# Nanobody variants against a cyanobacterial DUF4864 protein

The binder covers a largely hydrophobic surface of the target, a DUF4864 domain-containing protein from Cyanophyceae. Helices and their adjoining loops lie beside a β-strand there, with polar and charged residues among the nonpolar ones.

Target sequence: MLISDSDRATIRSVVEQQLQAFQKDDAAGAFAFASPGIQQQFRTAENFMHMVKIAYEAVYRPRSVLFENLATVEGIPAQPVLLLDSEGIPIRAIYLMEKQFDNSWRINGCYLVSLTA

Starting nanobody (VHH): QLQLVESGGGLVQAGGSLRLSCTASGFIHVMGWFRQGPGKEREFVASIRWSSGKTYYADSVKGRFTISRDNAKNTLYLQMNSLKSEDTAVYYCAALELEDSTTVLLYLYWGKGTRVTVSS

Structure prediction before any mutation:
Amino acid sequence: MLISDSDRATIRSVVEQQLQAFQKDDAAGAFAFASPGIQQQFRTAENFMHMVKIAYEAVYRPRSVLFENLATVEGIPAQPVLLLDSEGIPIRAIYLMEKQFDNSWRINGCYLVSLTA
Amino acid sequence: QLQLVESGGGLVQAGGSLRLSCTASGFIHVMGWFRQGPGKEREFVASIRWSSGKTYYADSVKGRFTISRDNAKNTLYLQMNSLKSEDTAVYYCAALELEDSTTVLLYLYWGKGTRVTVSS
């Protein structure tokens, strides 16, 4: 998939806005940036927020956020983001992006990769 | 792919107890229980972080339900005590897979559910 400079900016904005929604405890807002597939998996915004809180704390409450260059994973646009968790431990979140029929972007997955092991 | 098999549901009188089990195939980051009552959305009940054993509970079940796991059997449990009619629901096992020692995937797997009916 070819990624334009406009697409790069839109993808970054989507990820930034979801991170901001977590910081506000805005479950509906955070869930809205998830793809339809992710939404179907979690069923509700409340289920989604709860699972992020307990399983992906660095995404929920990062101490710092550094966007890395947009890449691809098996042909899928992927936005790596370097996060520090509440204990200062670095973790790379890799957001898998999905283009919607209306040309908007949503998050269709996230890998959390430990950098200290 | 991760598979989840629940058991232990049934009919119980109010004030009674039940124990649910869920056996998983694969490596677990987090497992938990959700439930769906008649005409309601699926809601969180309890969860456990697999590696540490740290537990989390919905306010409505604190003090009555206990979540636990058996690492050797790759099995999740929910002990439900002091059951009330509002606990009547289909209970679903859910899991987040640990893809490898350094990578966690945000993909929530669901079991097929086990029905709990609490009669008055």

Every structure here is predicted, and every binding outcome is inferred from those models rather than measured. Residues are numbered sequentially along each chain, not by an antibody scheme. Each trial modifies the best design so far and is compared with it, and swaps carry forward only where stated.

## Trial 1: Y107L/L108Y

Y107L/L108Y is expected to reduce affinity greatly. In the starting binder, Y107 rests against target Q41, while L108 hydrogen-bonds to Q41 through its backbone and touches target F42 and M51. Exchanging them leaves no reliably modelled complex, which suggests that the placement of these side chains matters more than their combined hydrophobicity.

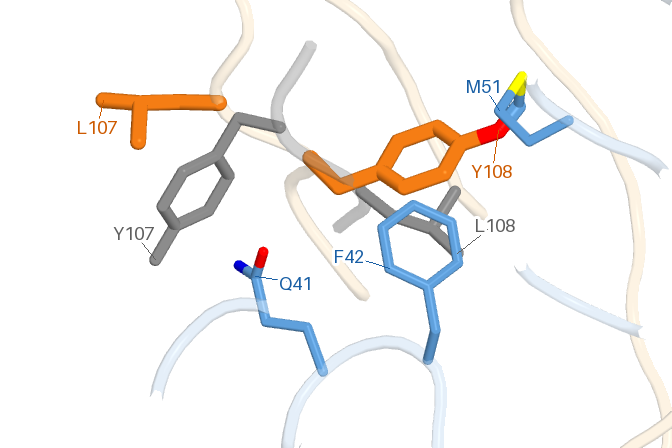
Y107L/L108Y near target Q41, F42 and M51, with old side chains gray, new ones orange and target residues blue. In every panel, a dashed line is a polar contact in that particular model; the text goes by what most predictions agree on, which may be fewer bonds.

## Trial 2: Y56M/L108H

Y56M/L108H is predicted to weaken binding sharply. Binder Y56 originally lies against target I54, and histidine brings a polar ring where leucine meets target F42 and M51. The variant has no dependable pose, and either swap could be responsible.

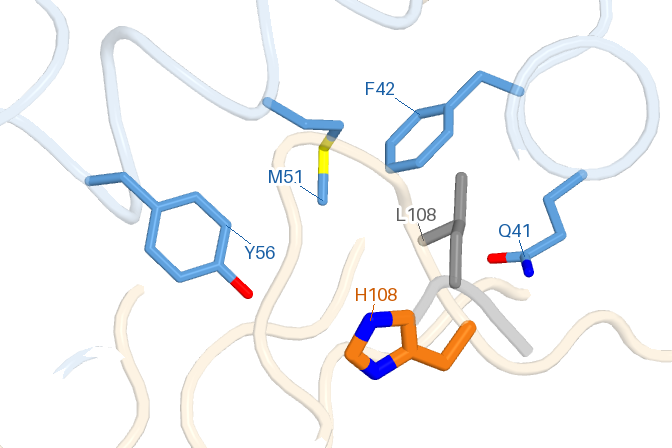
L108H, overlaid on the earlier pose, with target Q41, F42, M51 and Y56.

## Trial 3: Y56F

Y56F is expected to leave affinity about the same. Phenylalanine touches target I54 just as tyrosine does, so the hydroxyl appears to add little. The start remains the best design so far.

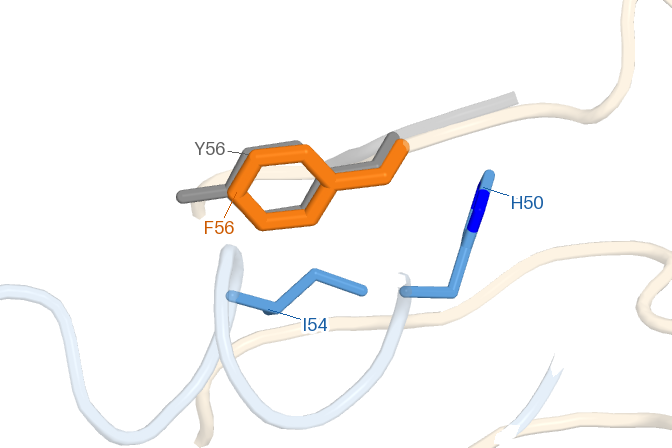
Binder Y56F beside target H50 and I54.

## Trial 4: T103L/L108T

The T103L/L108T variant is expected to be a much weaker binder. Binder T103 normally contacts target Y111, but the new complex is too uncertain to interpret. A short, polar threonine at 108 may cover target F42 and M51 poorly, though the larger residue at 103 could also contribute.

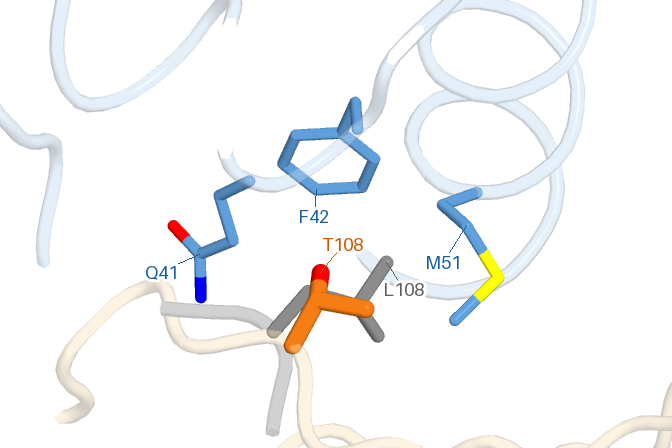
L108T with target Q41, F42 and M51.

## Trial 5: R49A/L108F

R49A/L108F is predicted to weaken binding greatly. Alanine cannot reproduce the hydrogen bond from binder R49 to the backbone of target I54, and phenylalanine, though hydrophobic, is bulkier than leucine. No trustworthy pose emerges, and the effects cannot be separated.

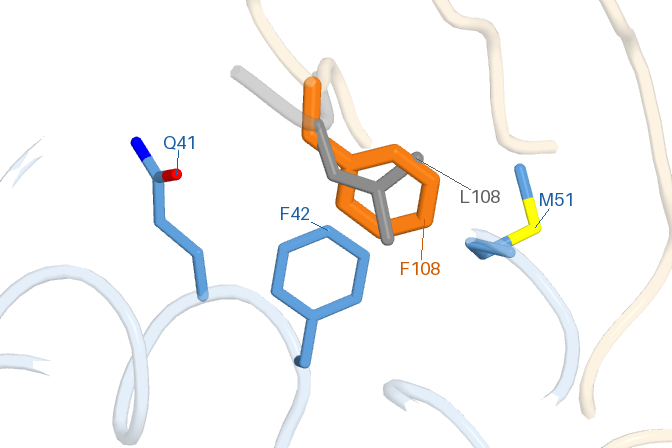
L108F near target Q41, F42 and M51.

## Trial 6: H29V/L106M

H29V/L106M is expected to reduce affinity steeply. Binder H29 hydrogen-bonds to the backbone of target A55, while binder L106 sits among target F42, Y56 and C110 and pairs its backbone with C110. Valine lacks a polar group and methionine may fit less snugly, but the variant cannot be placed reliably enough to check either idea.

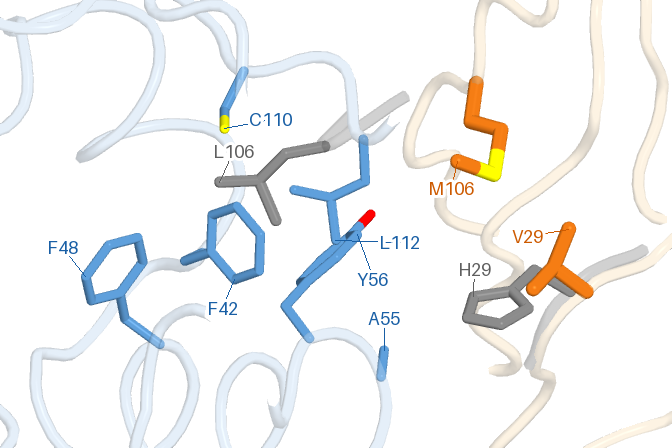
H29V/L106M, overlaid on the earlier pose, with target F42, F48, A55, Y56, C110 and L112.

## Trial 7: E99Q/L108Q

With E99Q/L108Q, the nanobody is expected to be a far weaker binder. Binder E99 only grazes target Y111, whereas L108 has a nonpolar patch to cover. An amide at 108 is a plausible cause, but it is not tested alone and the bound arrangement is uncertain.

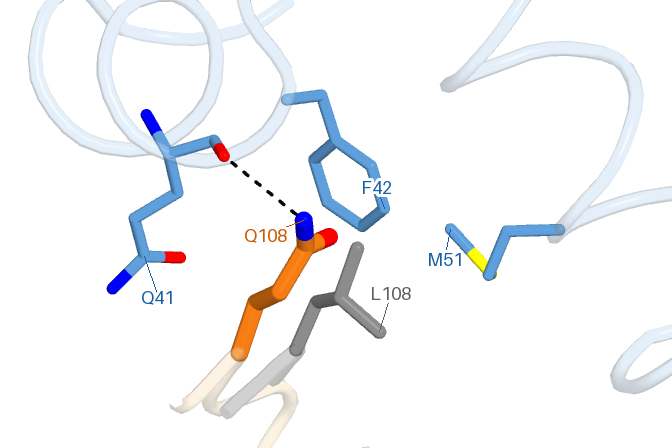
L108Q beside target Q41, F42 and M51.

## Trial 8: Y56R/L96M

Y56R/L96M is predicted to strengthen binding, and both swaps carry forward. Binder M96 keeps leucine's contacts with target M51 and Y56 and adds A55, perhaps because its flexible chain follows the surface better. Binder R56 retains target I54 and reaches target K53, despite their like charges.

Elsewhere, binder S47 and R49 settle against target I54, and binder K54 forms a salt bridge with target E57. The backbone bond between binder T102 and target S114 disappears. Neither swap can be credited alone.

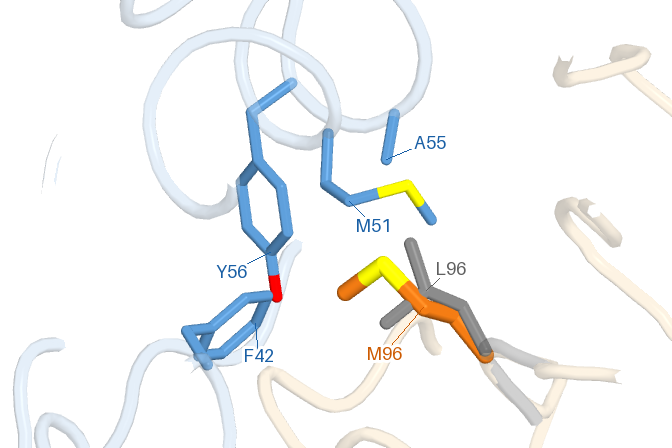
L96M among target F42, M51, A55 and Y56.

## Trial 9: H29M

H29M is expected to reduce affinity greatly. Methionine loses histidine's hydrogen bond to target A55 and scarcely reaches that residue. Binder V104 also loses its backbone bond to target L112. Binder R49 picks up a bond to the A55 backbone, which apparently does not compensate.

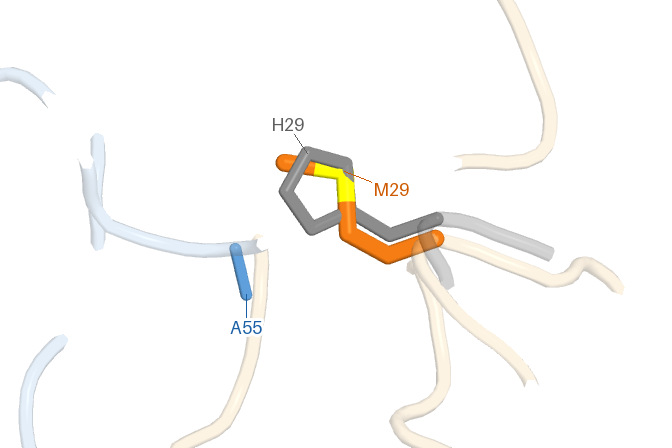
H29M next to target A55.

## Trial 10: M96P

M96P is predicted to weaken binding severely. Methionine spans target M51, A55 and Y56, whereas the proline variant yields no credible pose. Proline has little reach and no backbone NH, so it may both leave a gap and distort the base of the binder's long CDR3 loop.

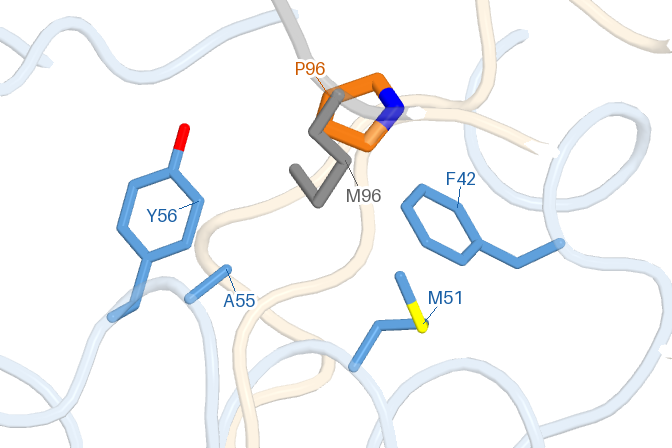
M96P, overlaid on the earlier pose, with target F42, M51, A55 and Y56.

## Trial 11: R49K

R49K is expected to enhance affinity and joins the best design so far. Lysine preserves arginine's contact with target I54 and its salt bridge to target E57, but gives up the hydrogen bond to the I54 backbone. That bond seems dispensable, although the contacts do not explain the gain.

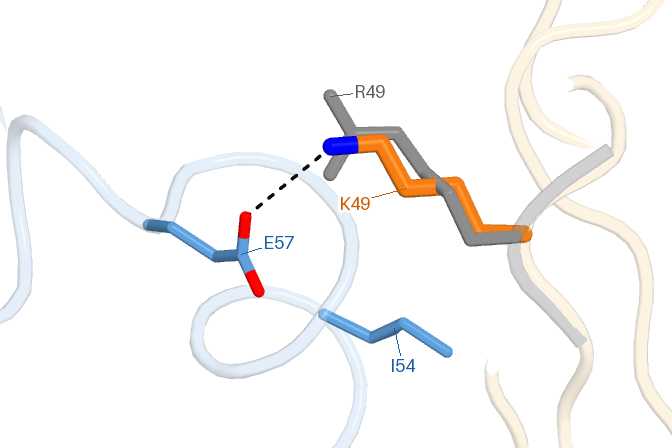
R49K beside target I54 and E57.

## Trial 12: R56Y/M96F

The R56Y/M96F variant is expected to be a much weaker binder. Binder F96 keeps target M51 and A55 but trades target Y56 for F42, and the restored tyrosine no longer reaches target K53. Binder S47 and K49 leave target I54, and binder K54 loses its salt bridge, although binder T102 regains its bond to target S114. Either swap could drive this rearrangement.

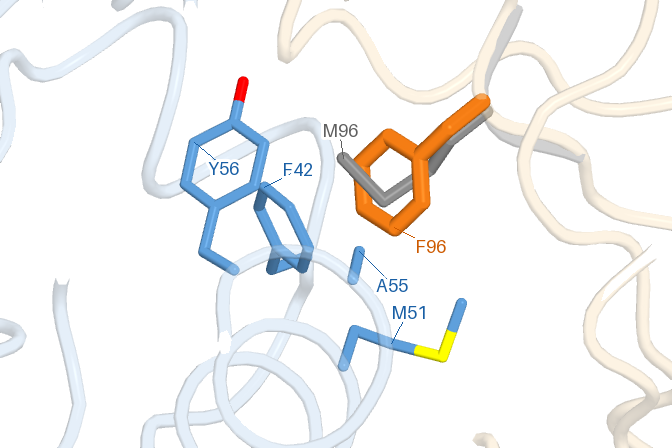
M96F among target F42, M51, A55 and Y56.

## Trial 13: K49R/S52D

K49R/S52D is predicted to strengthen binding, and both swaps are kept. Binder R49 recovers its hydrogen bond to the backbone of target I54 and still pairs with target E57. Neither serine nor aspartate at 52 makes lasting contact with the target. Yet S52D is all that separates this variant from the lower-ranked design of trial 8, so it appears to help in a way the contacts do not reveal.

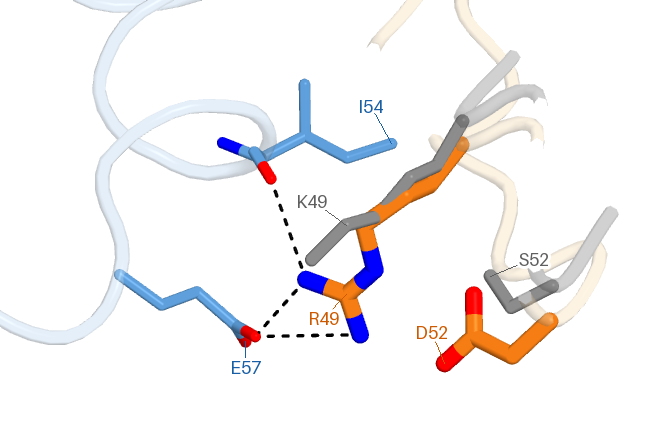
K49R/S52D with target I54 and E57.

## Trial 14: V104L

V104L is expected to reduce affinity sharply. Like valine, leucine touches target Y56 and L112 and pairs its backbone with L112, and binder V30 even gains contact with target M51. The contacts leave the loss unexplained. Possibly β-branched valine better supports the extended backbone beside the target strand.

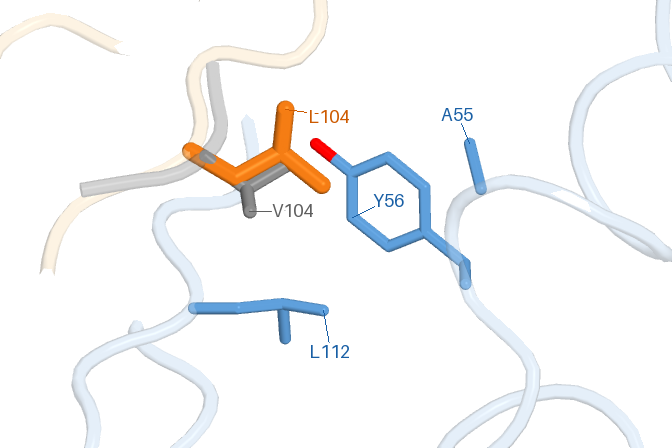
V104L near target A55, Y56 and L112.

## Trial 15: V30A/L108W

V30A/L108W is predicted to weaken binding greatly. Binder A30 keeps target A55 but loses I54. Binder W108 spreads from target F42 to M51 and Y56, while its backbone bond to target Q41 is lost.

Binder E41 gains a salt bridge with target R43, and binder F44 engages target N47. However, binder R42, M96 and T103 lose their packing against target R43, M51 and Y111, respectively. Together, the swaps seem to shift the interface without tightening it.

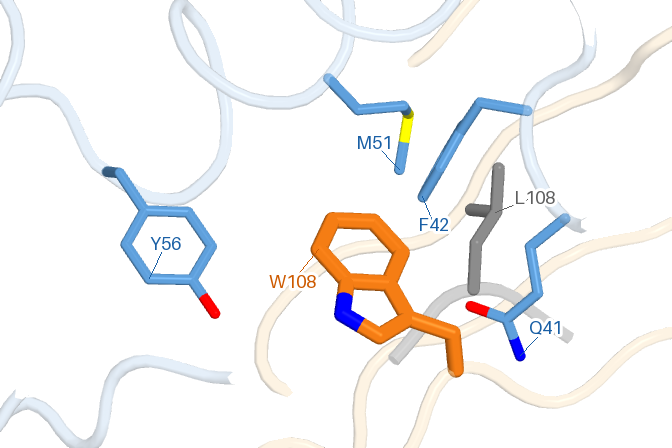
L108W with target Q41, F42, M51 and Y56.

## Trial 16: R56H/L108K

With R56H/L108K, the design is expected to be a far weaker binder. Histidine may lack arginine's reach across target K53 and I54, and lysine introduces a charge where leucine meets target F42. No clear binding mode is predicted, so both explanations remain open.

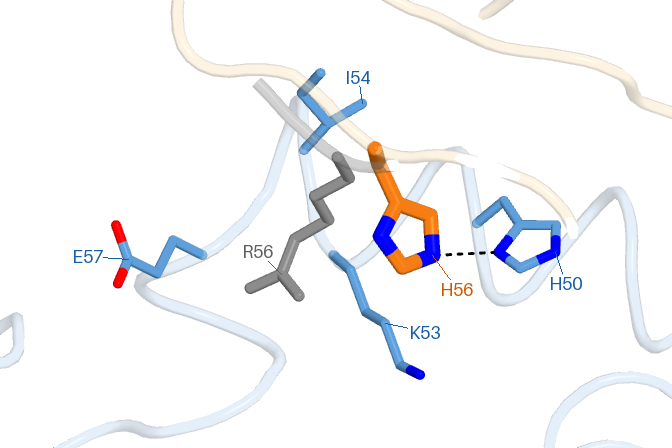
R56H near target H50, K53, I54 and E57.

## Trial 17: V104W

V104W is predicted to weaken binding by a wide margin. Tryptophan keeps valine's contacts and adds a hydrogen bond to the backbone of target A55. Binder F44 and T102 also gain bonds, to target N47 and S114, while binder L106 loses touch with target G109. These changes hardly account for the result, which, as with leucine, suggests a preference for compact, β-branched valine.

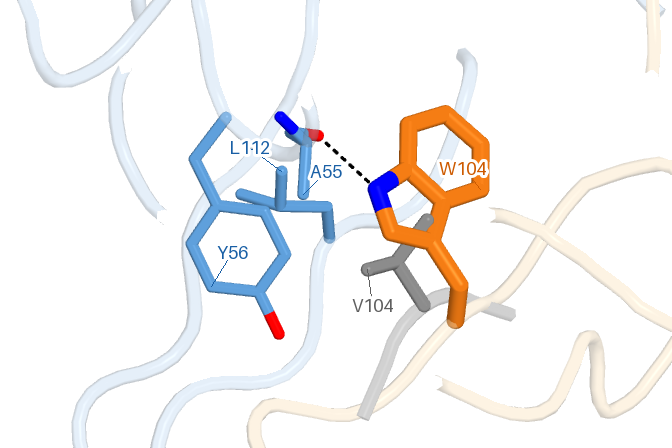
V104W beside target A55, Y56 and L112.

## Trial 18: I48V/R49W

I48V/R49W is expected to reduce affinity greatly. Binder I48 only brushes target I54, whereas R49 lies against it, bonds to its backbone and pairs with target E57. Bulky, neutral tryptophan cannot make that salt bridge, but the variant lacks a reliable pose and I48V may contribute.

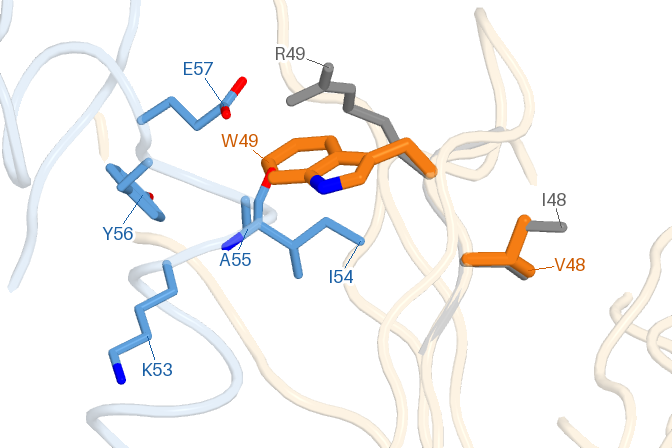
I48V/R49W, overlaid on the earlier pose, with target K53, I54, A55, Y56 and E57.

## Final design: S52D/Y56R/L96M

The overall best is the variant from trial 13, which differs from the start by S52D/Y56R/L96M. It is expected to be a much stronger binder than the start, and its interface is modelled with confidence.

Final sequence: QLQLVESGGGLVQAGGSLRLSCTASGFIHVMGWFRQGPGKEREFVASIRWSDGKTRYADSVKGRFTISRDNAKNTLYLQMNSLKSEDTAVYYCAAMELEDSTTVLLYLYWGKGTRVTVSS

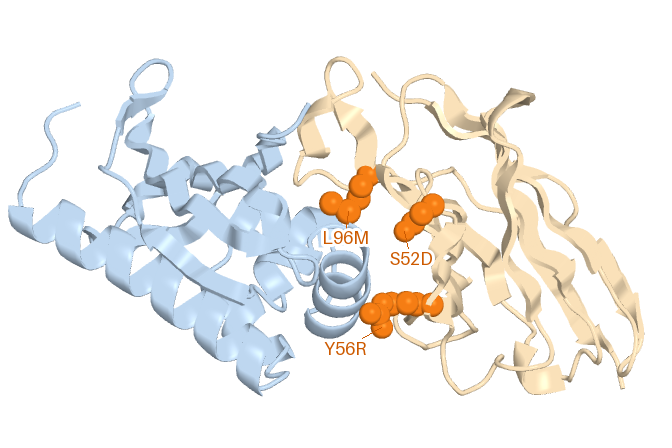
The final complex, with the target pale blue, the binder pale orange and the S52D/Y56R/L96M side chains as orange spheres.

## What this target wants from a binder

The predictions favor closely fitted aliphatic side chains over the hydrophobic center. Binder M96 covers target M51, A55 and Y56, binder V104 and L106 pair with the target strand at L112 and C110, and binder L108 meets target F42.

Around that center, they favor binder H29, which bonds to the backbone of target A55, and long, positive side chains at binder positions 49 and 54 facing target E57. Either lysine or arginine serves at 49. Binder R56 is favored in combination with M96, and D52 appears to help indirectly.

The models argue against enlarging binder V104, placing proline at 96 or putting methionine at 29. Every replacement of binder L108, whether aromatic, polar or charged, comes with much weaker predicted binding, although each accompanies another swap. Added bulk or extra contacts alone are a poor guide to predicted affinity on this surface.